Shaping a minibinder against an archaeal cold-shock domain protein

The target, a CSD domain-containing protein from Candidatus Bathyarchaeota (possibly one domain of it): MEVRGPLKGTVKRWLTGRGYGFIEPDEGEKEVFVHHSEIGGLYELKEGQRVEFEVQSTYRGPRAVNVKLEE

The starting binder, 83 residues long: SEEEEETEEDEEELEEMADQIEALRRAVLGGSGNLNSIRQQSDAIVDEAEAIARQNPQVQEAYMELLMAAFRLELAIERKLQQ

Predicted structure:
């Protein structure tokens, strides 16, 4: 299981009812999936929130792990 | 073991459900189907997957990958609506 990072980005959208959202990285081309389990003690993030995270490659694409608030 | 076999079966079911969501995404990209109906079908699949994951915590990774498929479908729908 390989992870890359840390990277920085901005939460683009959060779907509270499903417990996930996605981050637009400062660098790179693809939005990155983030599940609430990766945001340490929080269930949701806010759109526009600055975050630091790592990217884990999966069969269905990249996902964010170890997500932390920048601010 | 019996627990391992049940987990493998649940993981396979979740993978099949994720593949169904990917097929919906391909339909969106190909310009076929009603977008609201496709979104409703995806939501129903996610609801079923959530029930499986709630009953079997060992399949959380497979469930999360299904949610990733749902995320990619939602992105495709949003991009189509912008055209």
């Amino acid at each position: 299981m390989e992870v890359r990072g840390p990277l920085k980005g901005t939460v683009k959208r959060w779907l509270t009812g499903r417990g996930y959202g996605f981050i637009e990285p400062d660098e790179g081309e693809k939005e990155v999936f983030v599940h609430h389990s990766e945001i340490g003690g929080l269930y949701e993030l806010k759109e526009g929130q600055r975050v630091e995270f790592e990217v884990q490659s999966t069969y269905r694409g990249p996902r964010a792990v170890n997500v932390k608030l920048e601010e | 073991s019996e627990e391992e076999e049940e987990t493998e079966e649940d993981e396979e079911e979740l993978e099949e459900m994720a593949d169904q969501i990917e097929a919906l995404r391909r339909a969106v990209l190909g310009g076929s189907g009603n977008l609201n109906s496709i979104r409703q079908q995806s939501d129903a699949i996610v609801d079923e997957a959530e029930a499986i994951a709630r009953q079997n915590p060992q399949v959380q990774e497979a469930y999360m990958e299904l949610l990733m498929a749902a995320f990619r479908l939602e992105l495709a729908i949003e991009r189509k609506l912008q055209q």

The site lies mostly on the target's strands, where L15, Y20, F22 and F33 form a hydrophobic patch. Around it are the target's R13, R18, E31, H35, S37, E38 and R63, and a turn running from T58 through R60 to P62. The binder lays helix 3 across the patch, while helix 1 reaches target R60 and helix 2 reaches target R18. All structures and outcomes here are computed predictions, and none comes from an assay. Each design is built on and compared with the parent sequence, meaning the best one so far.

The first design is F71V. Binder F71, in helix 3, rests against target Y20, F22, E31 and F33. Under F71V, the predicted interface becomes neither stronger nor weaker, so the parent sequence stays. Valine misses target E31 but still reaches the aromatic residues, which suggests that a large ring is unnecessary here.

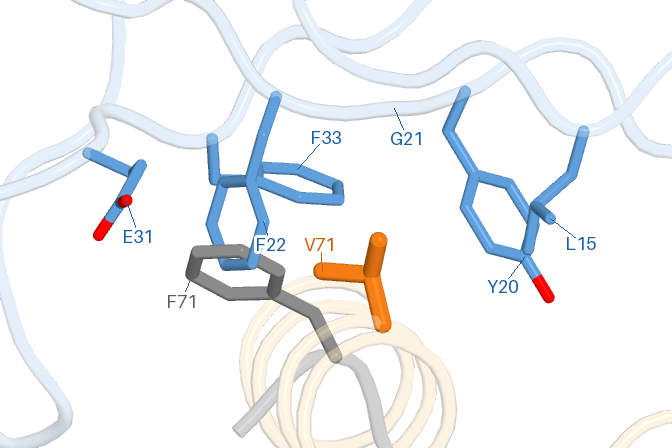
F71V beside target Y20, F22, E31 and F33, with the old side chain gray, the new one orange and target residues blue. In every panel, a dashed line is a polar contact in that particular model; the text goes by what most predictions agree on, which may be fewer bonds.

F71Q replaces the same phenylalanine, lying on the target's aromatic patch, with an amide. Should the binder carry F71Q, its predicted affinity falls, and the substitution is dropped. No reliable bound arrangement emerges, so there are no new contacts to read. A polar group plausibly pays to shed its water and gets little back from the rings.

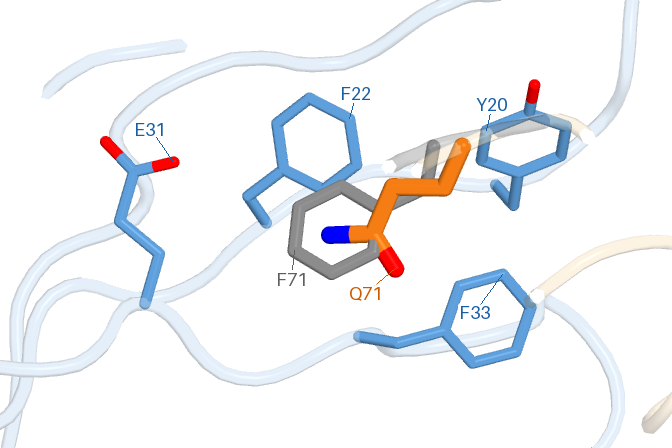
F71Q with target Y20, F22, E31 and F33.

F71A trims that ring, with its contacts to target Y20, F22, E31 and F33, to a methyl group. Swapped into the parent sequence, F71A greatly boosts predicted binding, and this design becomes the parent sequence. Alanine still touches target Y20, F22 and F33. Elsewhere, binder E15 gains a backbone hydrogen bond to target R60, binder A18 settles against that arginine, and binder E65 meets target T58. My reading is that a very small nonpolar residue lets the whole binder seat better, while valine is still too bulky to give that benefit.

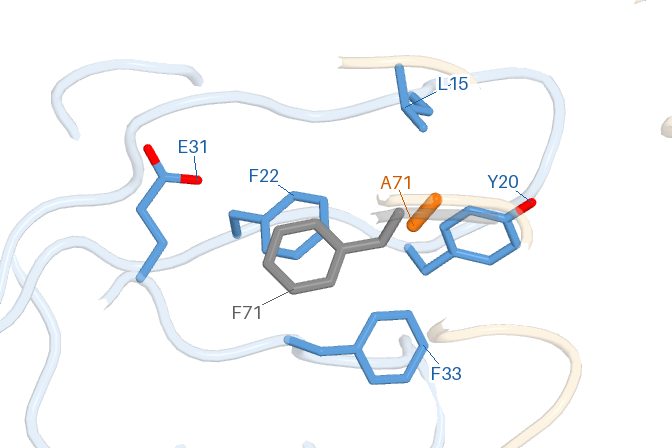
F71A with target L15, Y20, F22 and F33.

E61D/R72P/E74P changes helix 3. Binder E61 only grazes target M1, R72 lies against target F22 and hydrogen bonds to the backbone of target R60, and E74 rests on target L15. For this set, the model expects binding to fall sharply, and it is discarded. The prolines keep the packing, but the hydrogen bond from position 72 disappears, D61 finds no lasting partner, and the contacts that came with F71A are lost. Proline lacks the backbone NH a helix needs, so distortion is likely, though no substitution is tested alone.

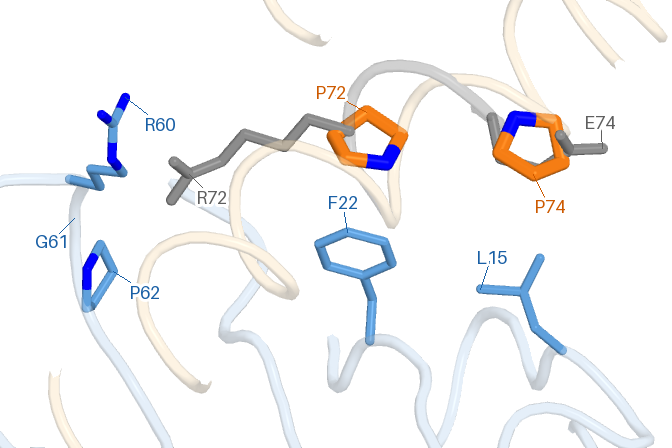
R72P and E74P with target L15, F22 and R60.

Next is D19E/E22D/L67V. Binder D19 and E22, in helix 1, form salt bridges with target R60, and L67, in helix 3, leans on target Y20. Here's the deal with this variant: it is predicted to bind worse, so it is set aside. D22 keeps its bridge, E19 hardly reaches the arginine, and V67 touches target Y20 and F33. Binder E61 gains a bridge to target R63, but the contacts that came with F71A go. Poorer seating around the target's turn may be responsible, though the blame cannot be divided.

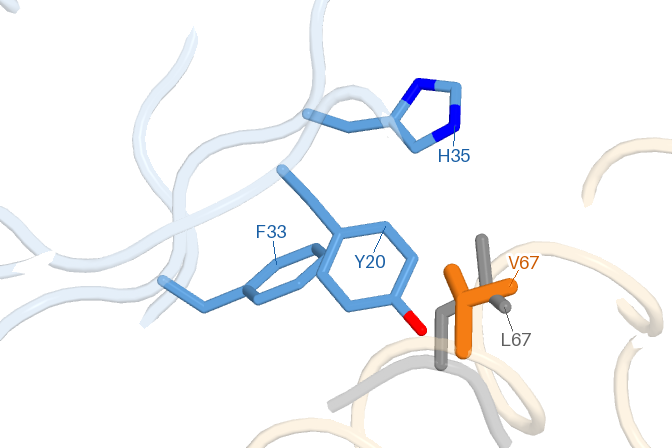
L67V with target Y20, F33 and H35.

E74K reverses the charge of the helix 3 glutamate resting on target L15. Under E74K, the modelled interface becomes weaker, and the glutamate stays. The lysine ends up near target R18, and binder L67 loses touch with target Y20. Repulsion from the arginine is a likely cost, which a new bridge between binder E61 and target R63 apparently fails to offset.

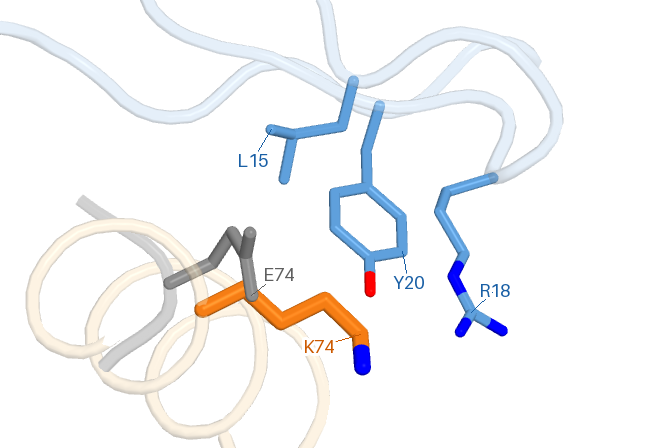
E74K with target L15, R18 and Y20.

In A18L/E61Y/A70Q, binder A18 starts against target R60, while E61 and A70 merely brush target M1 and Y20, respectively. Should the binder carry this set, its computed affinity falls steeply, so it is not kept. L18 still meets the arginine, Y61 grazes target T58, and Q70 hydrogen bonds to target Y20. However, binder E15 loses its hydrogen bond to target R60, E65 leaves target T58, and R72 leaves target F22. The combined bulk may push the binder out of position.

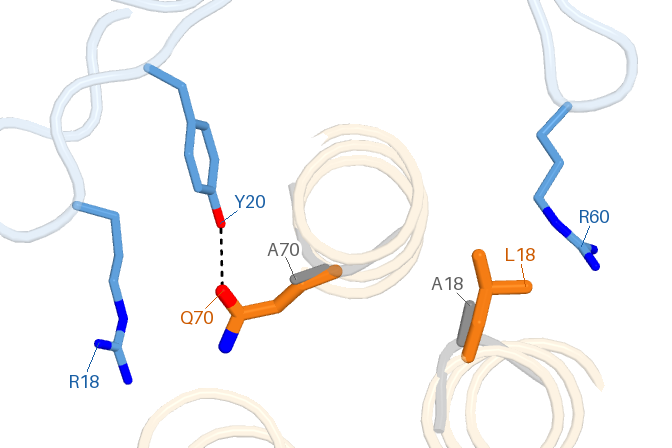
A18L and A70Q with target R18, Y20 and R60.

D19K puts a positive charge where binder D19 pairs with target R60. Swapped into the parent sequence, it makes little difference to predicted binding and is not adopted. The lysine scarcely contacts the arginine, and the contacts that came with F71A are lost. However, binder E15 now forms a salt bridge with target R60, and E65 hydrogen bonds to the backbone of target Y59. Neighboring acids seem able to cover for each other.

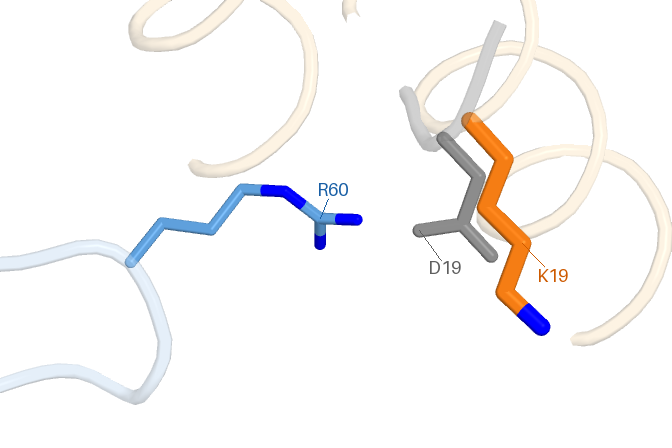
D19K with target R60.

E65D shortens a helix 3 glutamate that lies against target T58 and R60 and forms a salt bridge with the latter. For E65D, the model expects binding to fall, so E65 remains. Aspartate still touches target R60 but loses both the bridge and the threonine. The charge is unchanged, so reach is probably what matters.

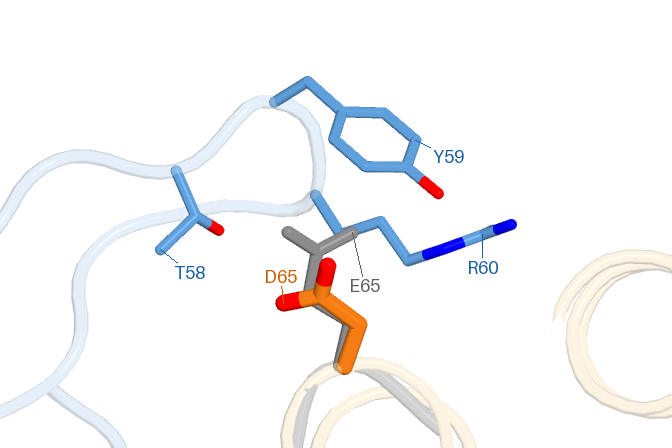
E65D with target T58, Y59 and R60.

E15L/L67M/A71V alters binder E15, with its backbone hydrogen bond to target R60, L67 on target Y20, and A71 on target Y20, F22 and F33. This variant is predicted to bind much worse and is dropped. The modelled complex is too uncertain to assign contacts. Valine at 71 already fared far less well than alanine, making it a suspect, but the other substitutions may contribute.

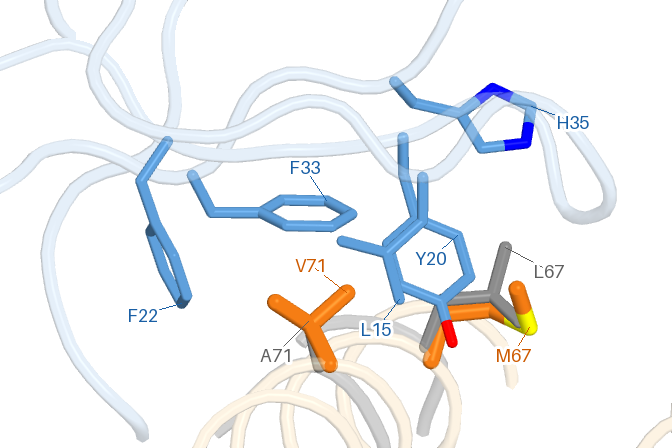
A71V and L67M with target Y20, F22 and F33.

M68L concerns a helix 3 methionine nestled among target F33, R60, G61 and R63. Under M68L, the predicted interface is about as strong as before, and the parent sequence stands. Leucine gives up only target R63, so a similarly sized hydrophobic residue appears to do the same job.

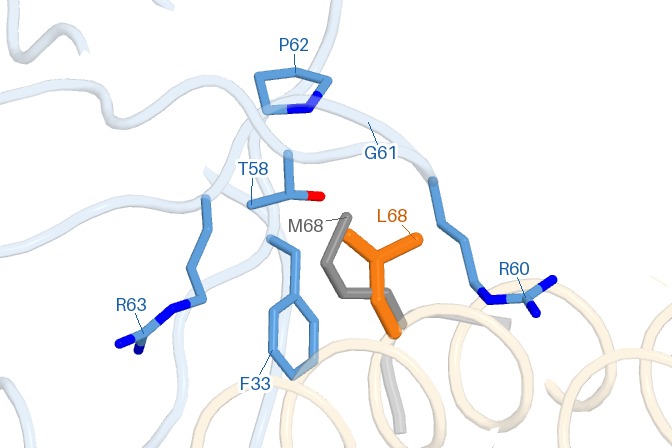
M68L with target F33, R60, G61 and R63.

Q60R/A69E/R79E changes charges along helix 3. Binder Q60 and A69 have no stable partners, while R79 bridges to target E31 but also sits near the positive target K12. Should the binder carry this set, its predicted affinity rises, and it becomes the parent sequence. The binder's new R60 hydrogen bonds to target S37 and pairs with target E38, despite lying near target R63. Binder E69 forms a salt bridge with target R60, and E79 makes no lasting contact. Binder E74 also pairs with target R18, although binder R39 now approaches that arginine, and some packing by binder M68 and R72 is lost. Better charge matching probably explains the gain, but the credit belongs to the set.

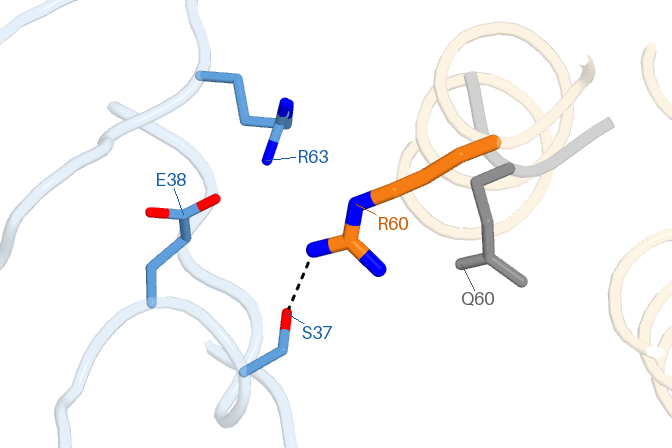
Binder Q60R with target S37, E38 and R63.

L75I changes the shape of a helix 3 residue lying against target R13 and F22. Swapped into the parent sequence, L75I boosts predicted binding and is carried forward. Isoleucine has the same partners, and binder E65 actually loses its bridge to target R60, so the contacts do not explain the gain. Branching nearer the backbone may simply fit this surface better.

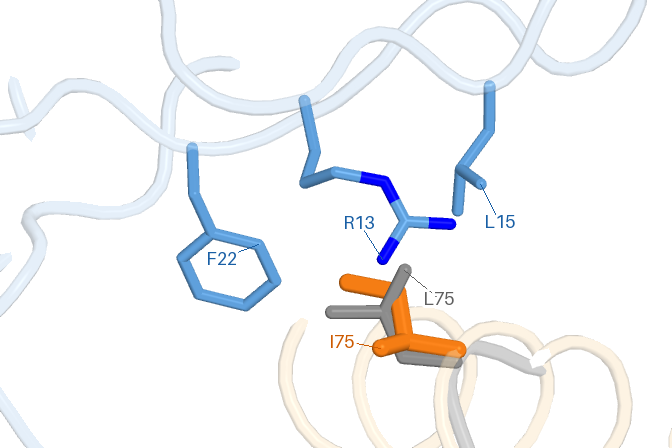
L75I with target R13, L15 and F22.

E78R reverses the helix 3 acid that pairs with target R13. For E78R, the model expects binding to hold, and the glutamate is retained. The arginine lies against target L15 and near target R18. The new packing may offset the lost bridge and the repulsion, or this edge position may matter little.

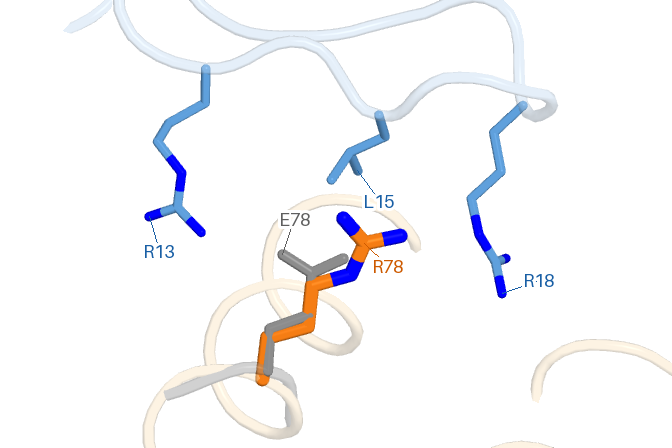
E78R with target R13, L15 and R18.

A18Y enlarges the helix 1 alanine that touches target R60. Here's the deal with A18Y: predicted binding is worse, so alanine stays. Tyrosine still contacts target R60, but binder E15, D19 and E22 all lose their polar links to it. The ring likely crowds the arginine away from those partners, which would also fit the poor result of the design containing A18L.

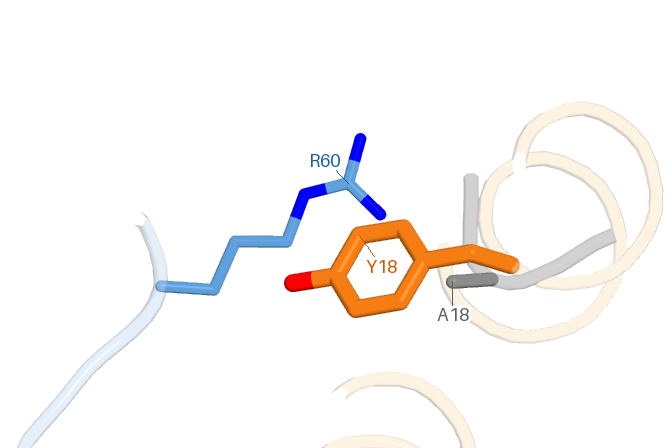
A18Y with target R60.

R39E flips the charge of a helix 2 arginine sitting close to target R18. Under R39E, the computed interface becomes neither stronger nor weaker, and the parent sequence is unchanged. A salt bridge replaces the repulsion, but it may add little where binder D43 and E74 already serve that arginine.

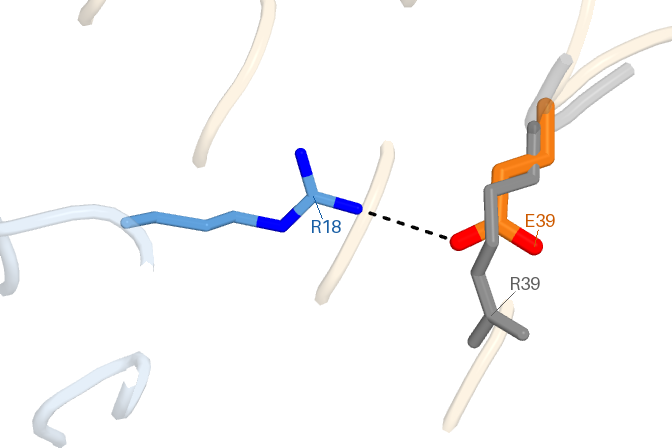
R39E with target R18.

R60Y/E69W/A70F brings aromatic residues into helix 3. Binder R60 engages target S37 and E38, E69 pairs with target R60, and A70 skims target Y20. Should the binder carry this set, its expected affinity falls, so it is left behind. Y60 keeps the hydrogen bond to target S37, W69 lies on target R60 and hydrogen bonds to its backbone, and F70 meets target R18 and Y20. The salt bridges from positions 60 and 69 vanish, binder M68 leaves target R60, and A71 leaves target F33. Lost charge pairing and crowding could both contribute.

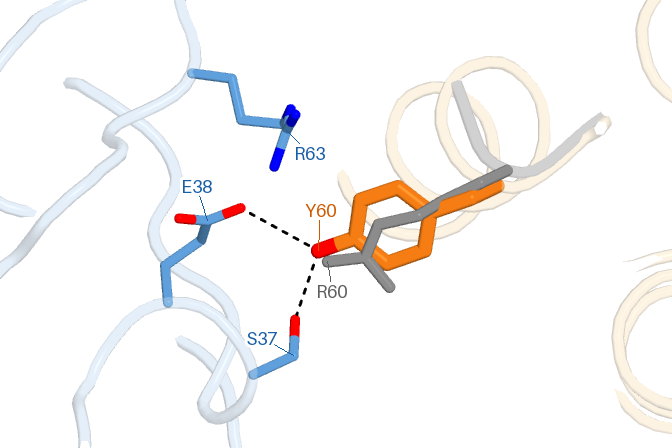
Binder R60Y with target S37, E38 and R63.

M64F replaces a helix 3 methionine resting on target H35 and R63. Swapped into the parent sequence, M64F leaves predicted binding about the same and is not taken up. The ring keeps those partners, and binder M68 gains contact with target T58 and R63. There seems to be room for bulk here, but no clear reward.

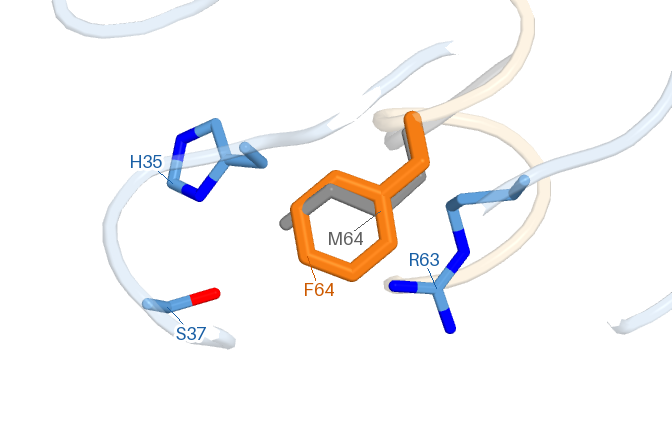
M64F with target H35, S37 and R63.

The best design overall carries Q60R/A69E/F71A/L75I/R79E. It is predicted to bind far better than the starting binder, and its interface is modelled with confidence.

Its sequence: SEEEEETEEDEEELEEMADQIEALRRAVLGGSGNLNSIRQQSDAIVDEAEAIARQNPQVREAYMELLMEAARLEIAIEEKLQQ

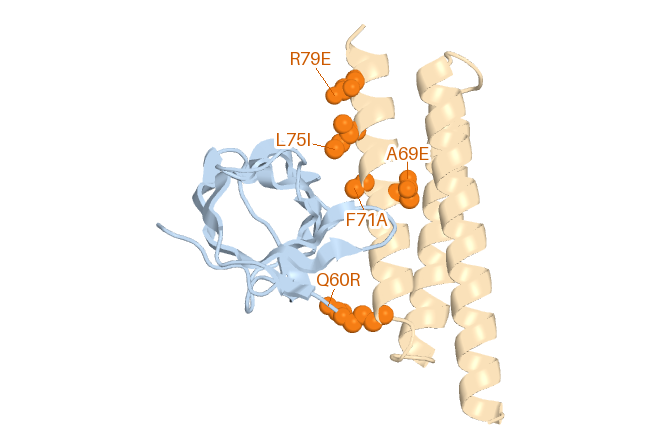
The final complex, with the target pale blue, the binder pale orange and the side chains that differ from the start as orange spheres.

For this target, the predictions favor a helix lying closely over the aromatic patch. Binder position 71 gives the clearest lesson: alanine does far better than phenylalanine or valine, and glutamine does worst. Hydrophobic residues at 64, 67, 68 and 75 complete that face, with isoleucine preferred to leucine at 75 and some freedom at 64 and 68.

Around the patch, the predictions favor acids facing the target's arginines, notably glutamate at binder 65 for its reach and at 74 near target R18. Binder R60, facing target S37 and E38, is supported only together with E69 and E79. Binder 18 is best left small so that the helix 1 acids can reach target R60, while charge reversals at binder 19, 39 and 78 matter little. The predictions argue against lysine at 74 and, less directly, against prolines in helix 3 or several bulky additions at once, since a new contact can come at the cost of existing ones.